The starting design is a 114-residue nanobody (VHH) that sits against helices and loops of the carrier domain of aoiG, a non-reducing polyketide synthase from Aspergillus oryzae. The structures here are computed rather than measured, so read every effect on binding as a prediction.

Starting nanobody: QVQLVESGGGLVQAEGSLRLSCLVSGDISSVFYMGWYRQAPGKQREFVARIYSDGTTGYADSVRGRFTISKDNSKKTLYLQMGSLQPEDTAVYYCRLRGSDIYWGQGTQVTVSS

Target: PHVEDAWQQVLEMIARELGVDPGQLTEDVNFTDMGVDSLMSLTIIGNFREFLSLDVPWSLFEDCPSVQSLRIYLNMSS

Predicted structure:
Amino acid sequence: PHVEDAWQQVLEMIARELGVDPGQLTEDVNFTDMGVDSLMSLTIIGNFREFLSLDVPWSLFEDCPSVQSLRIYLNMSS
Amino acid sequence: QVQLVESGGGLVQAEGSLRLSCLVSGDISSVFYMGWYRQAPGKQREFVARIYSDGTTGYADSVRGRFTISKDNSKKTLYLQMGSLQPEDTAVYYCRLRGSDIYWGQGTQVTVSS
């Protein structure tokens, strides 16, 4: 995978699942404000695991409620 | 594969009602959720309503209380009952299905005149 593009792939996968443009997922956005509920979070995490090979916990969006917090988490986990 | 065909759009006066339908053709055995989105001229497409396979629903704040999403699995049809329509609801409305992949309909125009 392209390391410098990994974050963009994450944003694009979230945006695709939510049905929004990736540009709407700015750093200060909280995922619940964009329509991520518990069922949607499981779907997105499943996609991360299956298509991006990201081994993230099922609590990911509880632990990382904003776009910024998710970026920080994934950088520290790489 | 899966095809989605919206219908029920049209011209309606403010405070009026419309019911949109989305007929699904193809295999729906693995559908996770379906939803409605809309796009007004010059704006980005926005979420309107979603219904999961277990019947749980979610709505955008701008339509909560006015719109109701529902489905009829035996007819393979998704519905959006739109009430108390306002000119700001004018848009092309799209049906979306998330199964093994994501599918979009071609859209149906809703125009609300003042």

Numbering runs sequentially along each chain, without an antibody scheme, and residues belong to the binder unless marked as the target's. In CDR3, R96 hydrogen-bonds to the backbone of target R16 and E17, R98 forms a salt bridge with target E17, and D101 and I102 meet target R16. Y33 in CDR1 spans target E17 and M40, while R50, Y52 and T56 in CDR2 cover target G35, D37, L39 and M40. Framework residues Y37, Q44 and W104 add contacts around target L18, G19 and Q24.

Each mutant is built on and compared with the template, meaning the best design so far.

Is Y52W worth making in the binder?

Probably, yes: a gain in binding is predicted. Y52 hydrogen-bonds to target D37 and rests against target L39. Tryptophan gives up that bond but reaches both L39 and M40 on the target, which suggests that its broader ring suits this hydrophobic patch. Y52W enters the template.

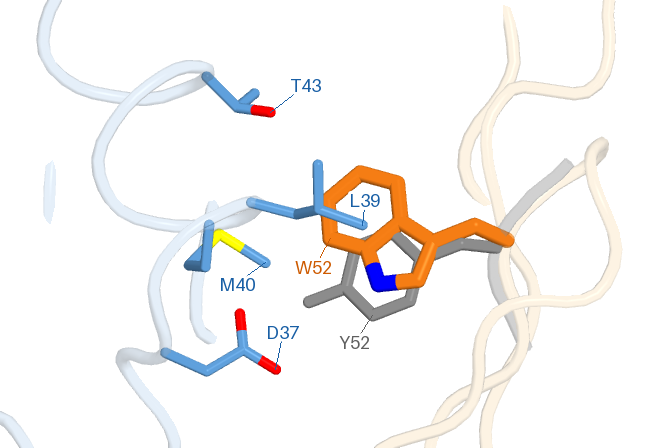
Y52W is shown with the old side chain in gray, the new one in orange, and target D37, L39, M40 and T43 in blue. Each close-up shows one of several predicted models, with close polar atoms joined by dashes; a bond that most other predictions lack is treated as absent in the text.

A quick check on G58H: gain, loss, or wash?

A wash, by prediction. G58 in CDR2 only grazes target D37, whereas histidine lies against target G35 and D37, and R50 gains a salt bridge to that aspartate. The contacts do not explain why these additions bring no clear benefit. The template keeps G58.

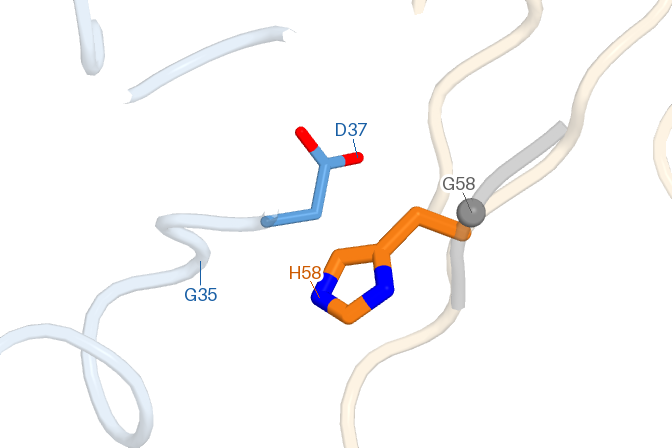
G58H is shown beside target G35 and D37.

Would I102Y make this nanobody worse at binding the target, or better?

Better, the modeling indicates. Isoleucine touches only target R16. Tyrosine keeps that contact, extends over target E17 and hydrogen-bonds to it. A ring tipped with a hydroxyl plausibly suits these charged residues, since it can cover their carbon stems while offering a polar partner. I102Y joins Y52W in the template.

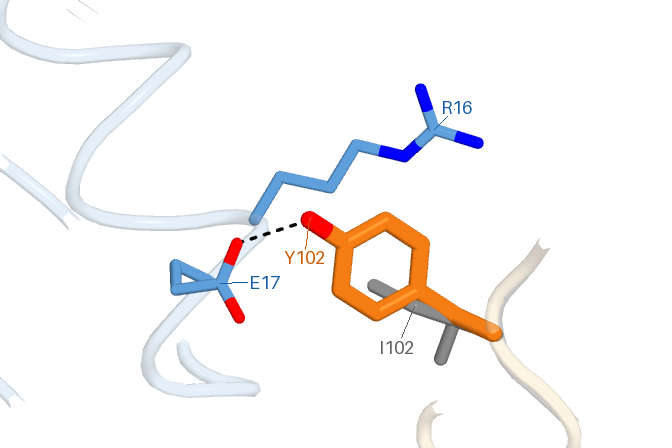
I102Y is shown with target R16 and E17.

How does R96Y change affinity for the target?

It is predicted to lower it sharply. R96 bonds to the backbone of target R16 and E17 and leans on target G19, but with tyrosine the nanobody has no reliable placement. Arginine's flexible, positive side chain is well suited to the carbonyls exposed at a helix end, and a rigid ring probably cannot reproduce that fit. R96 stays.

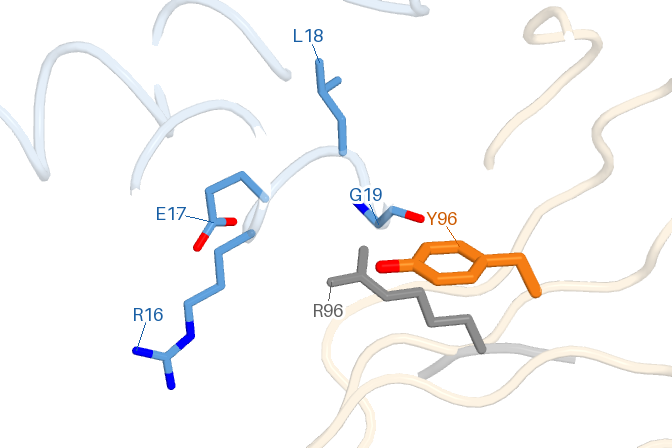
R96Y appears with target R16, E17, L18 and G19.

Which word fits the binding of the D54N mutant: stronger or weaker?

Neither; it is computed to be about equal. Neither aspartate nor asparagine makes a lasting target contact from this CDR2 position, so removing the charge seems to matter little. The template is unchanged.

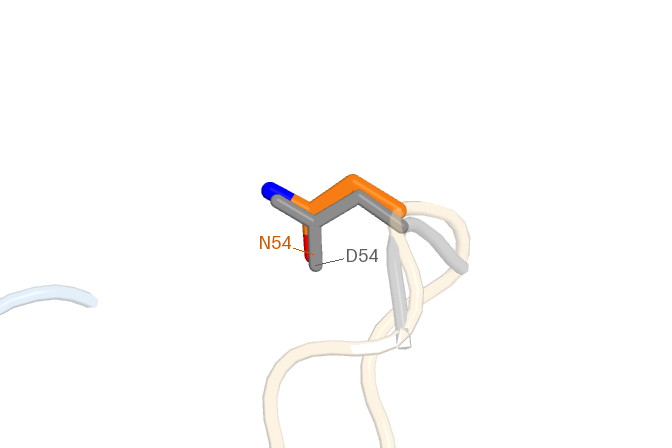
D54N is shown with no target residue near enough to draw.

Would D101W be worth adopting?

Probably not; binding is predicted to fall steeply. D101 forms a salt bridge with target R16, and the tryptophan mutant finds no convincing position on the target. Either the lost charge pair or the added bulk in CDR3 could be responsible, and this mutant alone cannot separate them. D101 is retained.

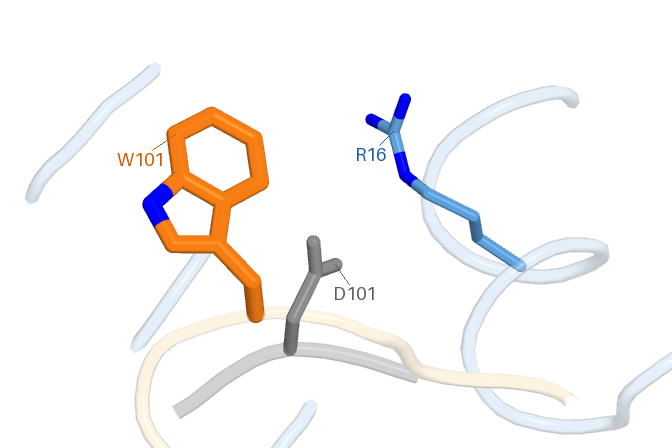
D101W is drawn next to target R16.

Take Y33A/W52D/G58A/R98G together: gain, loss, or wash?

A large predicted loss, with no dependable model of the complex. The substitutions remove the hydrogen bonds of Y33 and the salt bridge of R98, all directed at target E17. They also replace the ring covering target L39 and M40 with an acid, which target D37 may repel. G58 has little contact to lose, but no single substitution can be blamed, and none is kept.

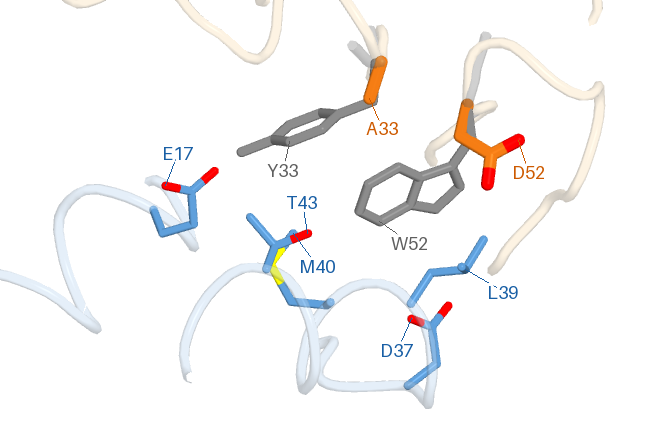
Y33A and W52D are laid onto the earlier design's pose, with target E17, D37, L39, M40 and T43.

Hypothetically, would Y33L/R50Y/T56A/Y102F make binding worse or better?

Much worse, according to the prediction, and the binding arrangement becomes uncertain. Y33L and Y102F each remove a hydroxyl from a residue that bonds to target E17. R50Y replaces the arginine that holds the backbone of target G35, and T56A trims a side chain touching target L39. Lost polar contacts are a likely cause, though their shares are unknown. The template stands.

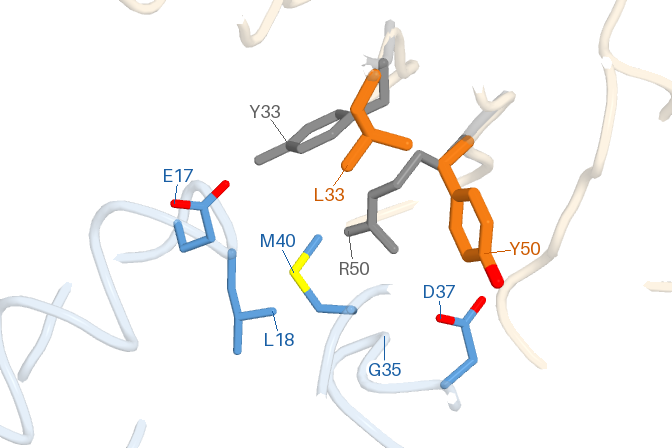
R50Y and Y33L are overlaid on the earlier design's pose, with target E17, L18, G35, D37 and M40.

What does F32L/D54N/T56V/G58H do to affinity?

It is expected to raise it. L32 and N54 brush target T43 and L39 respectively, where their predecessors make no steady contact, and V56 rests on target L39 as threonine does. H58 settles against target G35 and D37. Nearby, R50 gains a salt bridge to target D37, and W52 now touches and hydrogen-bonds to the same residue.

D54N and G58H are each neutral alone, so the gain may come from F32L, from T56V, or from the substitutions acting together. All four enter the template.

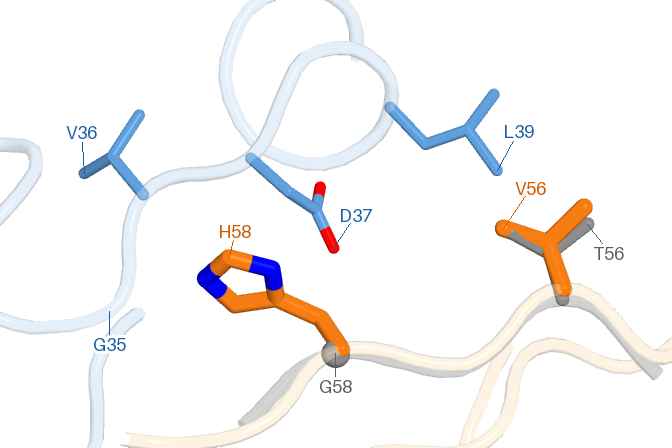
G58H and T56V are shown with target G35, V36, D37 and L39.

Stronger or weaker: which describes binding after R50A?

Far weaker, as modeled. R50 bonds to the backbone of target G35, pairs with target D37 and lies against target M40. Alanine has neither the reach nor the charge for these roles, which probably explains why the mutant cannot be placed with confidence. R50 remains.

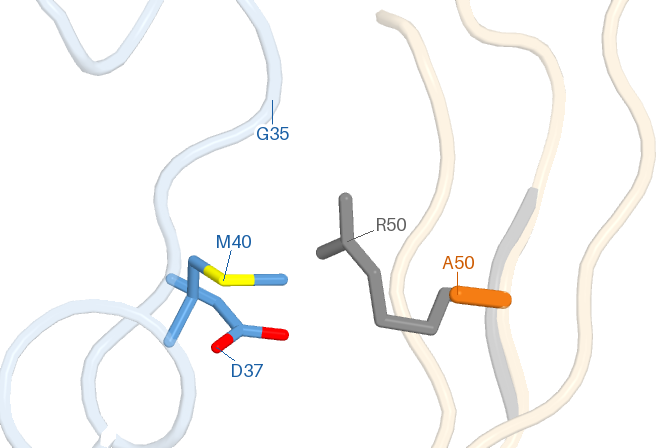
R50A is laid onto the earlier design's pose, beside target G35, D37 and M40.

Is there anything to gain from W52F/V56T/T57I/Y102I?

Probably not; a large drop in binding is predicted, and no trustworthy complex emerges. Phenylalanine lacks the ring NH that lets W52 bond to target D37, and isoleucine cannot replace the bond from Y102 to target E17. V56T restores a polar group beside target L39, while T57 has no steady contact to lose. The effects cannot be separated here, and the set is dropped.

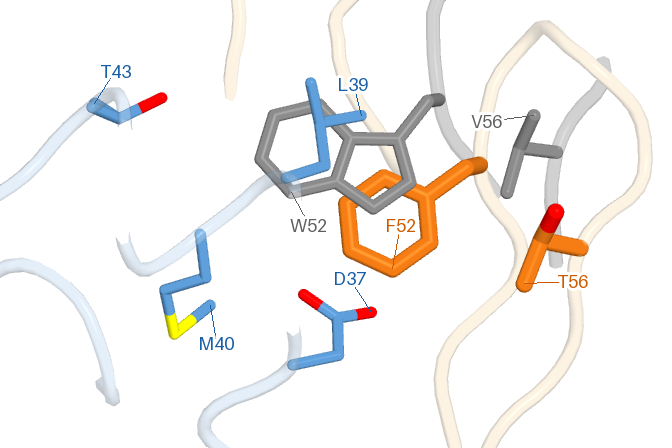
W52F and V56T appear with target D37, L39, M40 and T43.

Is Y102M a gain, a loss, or a wash?

A loss, and the computed effect is large. Methionine still lies along target R16 and E17, but the hydrogen bond to the glutamate is gone. Covering these residues is apparently not enough without the hydroxyl, the flat ring, or both. The template keeps Y102.

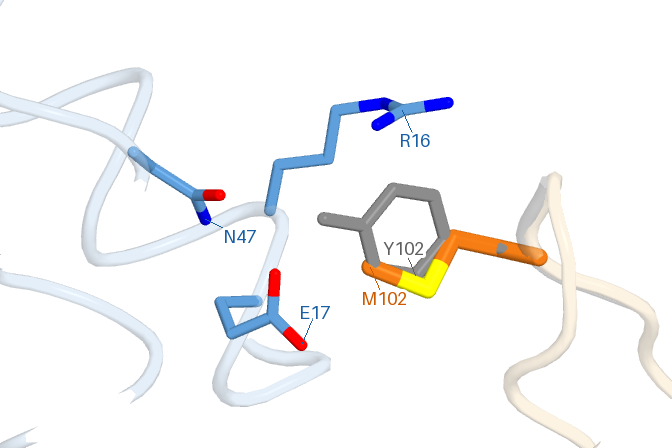
Y102M is shown with target R16, E17 and N47.

Would the nanobody bind worse or better with Y33H/N54R/R96K/D101H?

Far worse is the prediction, with no settled placement on the target. Histidine is shorter than Y33, which spans target E17 and M40. Lysine keeps the charge of R96 but lacks its forked end for bonding to the target backbone. D101H removes the acid facing target R16, and N54R adds a charge near target L39. Any of these could contribute, and none is carried forward.

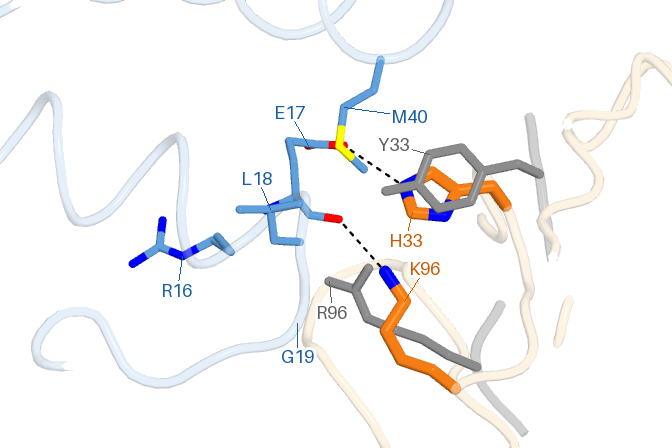
R96K and Y33H are drawn with target R16, E17, L18, G19 and M40.

How does affinity respond to D101E?

It is predicted to stay about the same. The salt bridge from D101 to target R16 disappears, and glutamate makes no steady contact in its place. That bridge therefore looks dispensable, so the damage from D101W more likely reflects bulk or the loss of a negative charge in the loop. The template keeps D101.

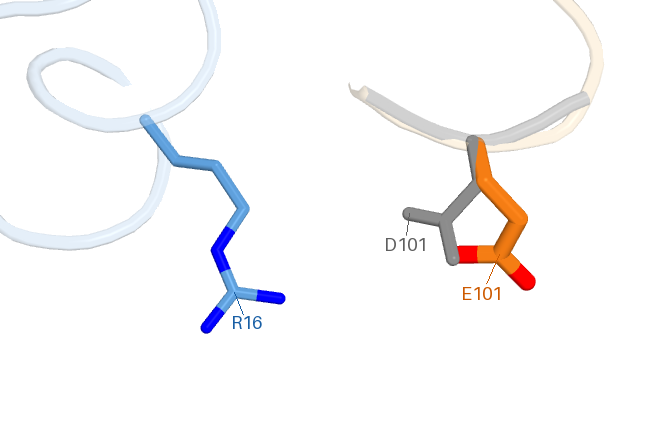
D101E is shown beside target R16.

Which word suits the binding of Y102P: stronger or weaker?

Weaker, by a wide predicted margin. Proline still touches target R16 but loses both the packing and the hydrogen bond that tyrosine makes with target E17. Its constrained backbone may also disturb CDR3. Y102 stays.

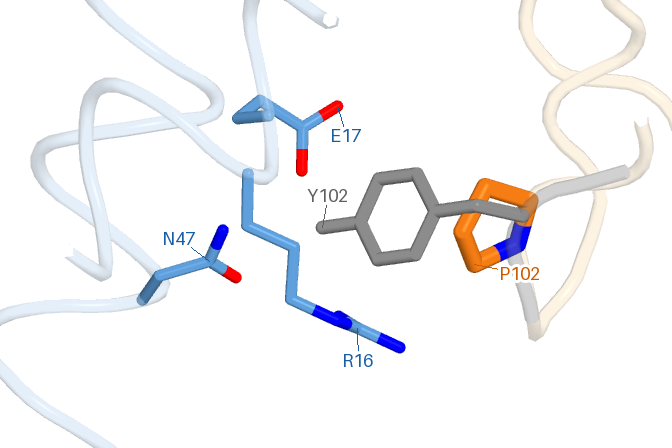
Y102P appears with target R16, E17 and N47.

Is Y33D/R50P/N54T/Y102P worth a try?

Probably not; binding is expected to fall a long way, and the mutant has no credible bound position. Y33D puts an acid where tyrosine bonds to target E17, R50P removes the arginine serving target G35, D37 and M40, and N54T alters only a glancing contact. Y102P is very damaging alone, so the cost of the others is unknown. The template is unchanged.

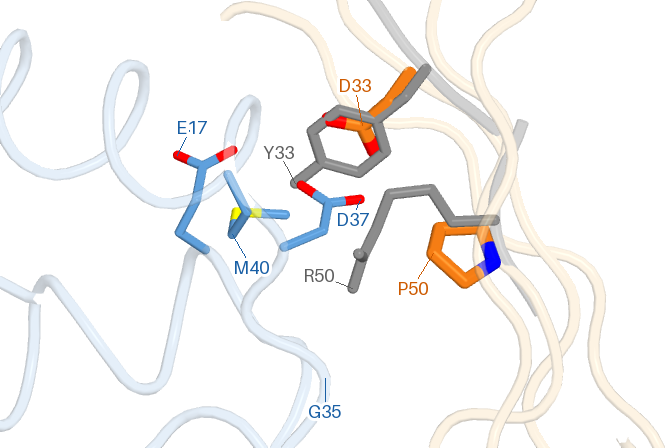
Y33D and R50P are overlaid on the earlier design's pose, with target E17, G35, D37 and M40.

Check R96Y on the current template: gain, loss, or wash?

A large predicted loss again. Without the arginine that bonds to the backbone of target R16 and E17, the nanobody once more lacks a reliable placement. The contacts gained around target D37 apparently cannot compensate, and R96 is kept.

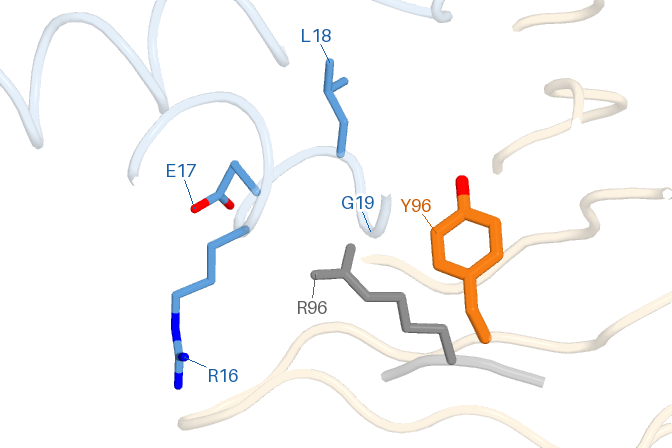
R96Y is shown among target R16, E17, L18 and G19.

Would the reversion Y102I make binding worse or better?

Much worse, the modeling suggests. Isoleucine touches target R16 as it does in the starting design, but it gives up tyrosine's contacts with target E17. This agrees with the earlier gain from I102Y and with the methionine and proline mutants, which also lack the hydrogen bond. Y102 is retained.

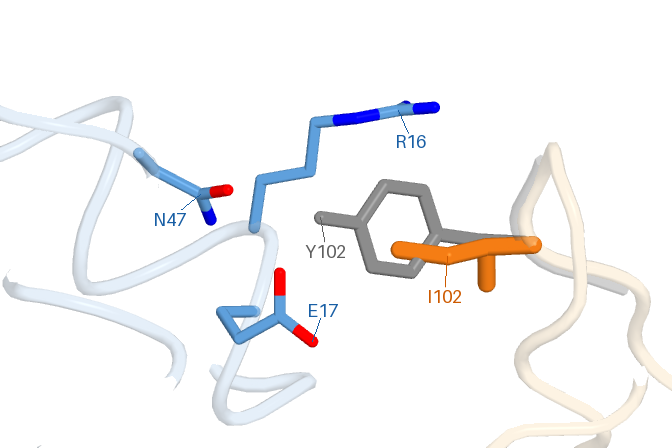
Y102I is drawn with target R16, E17 and N47.

The best design overall is F32L/Y52W/D54N/T56V/G58H/I102Y. It is predicted to bind far better than the starting nanobody, and its interface is modeled with confidence.

Final nanobody: QVQLVESGGGLVQAEGSLRLSCLVSGDISSVLYMGWYRQAPGKQREFVARIWSNGVTHYADSVRGRFTISKDNSKKTLYLQMGSLQPEDTAVYYCRLRGSDYYWGQGTQVTVSS

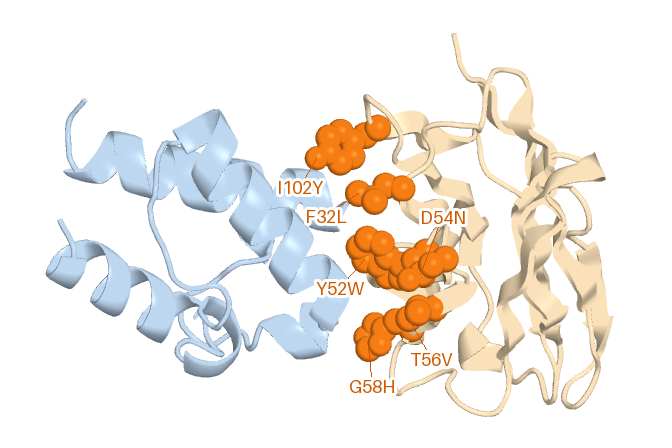
The whole final complex is shown with the target in pale blue, the binder in pale orange, and the side chains that differ from the start as orange spheres.

The predictions favor a binder that holds two patches of this target. Around target R16 to G19, they favor arginine at 96 for backbone hydrogen bonds and tyrosine at 102 for packing combined with a bond to target E17. Y33 and R98 also engage that glutamate, though they are substituted only in groups, so their individual importance is uncertain. Framework Y37 and W104 cover target G19 and are untested.

Around target G35 to M40, the predictions favor arginine at 50 to engage the loop backbone and target D37, and tryptophan at 52 to cover target L39 and M40. V56 and H58 fit beside them, but their benefit appears only in a set with L32 and N54. There is some freedom at 54, which accepts aspartate or asparagine, and at 101, which accepts either acid.

The substitutions to avoid, on these predictions, are alanine at 50, tyrosine at 96, tryptophan at 101, and methionine, proline or isoleucine at 102, along with combinations that strip away several hydrogen-bonding side chains at the interface.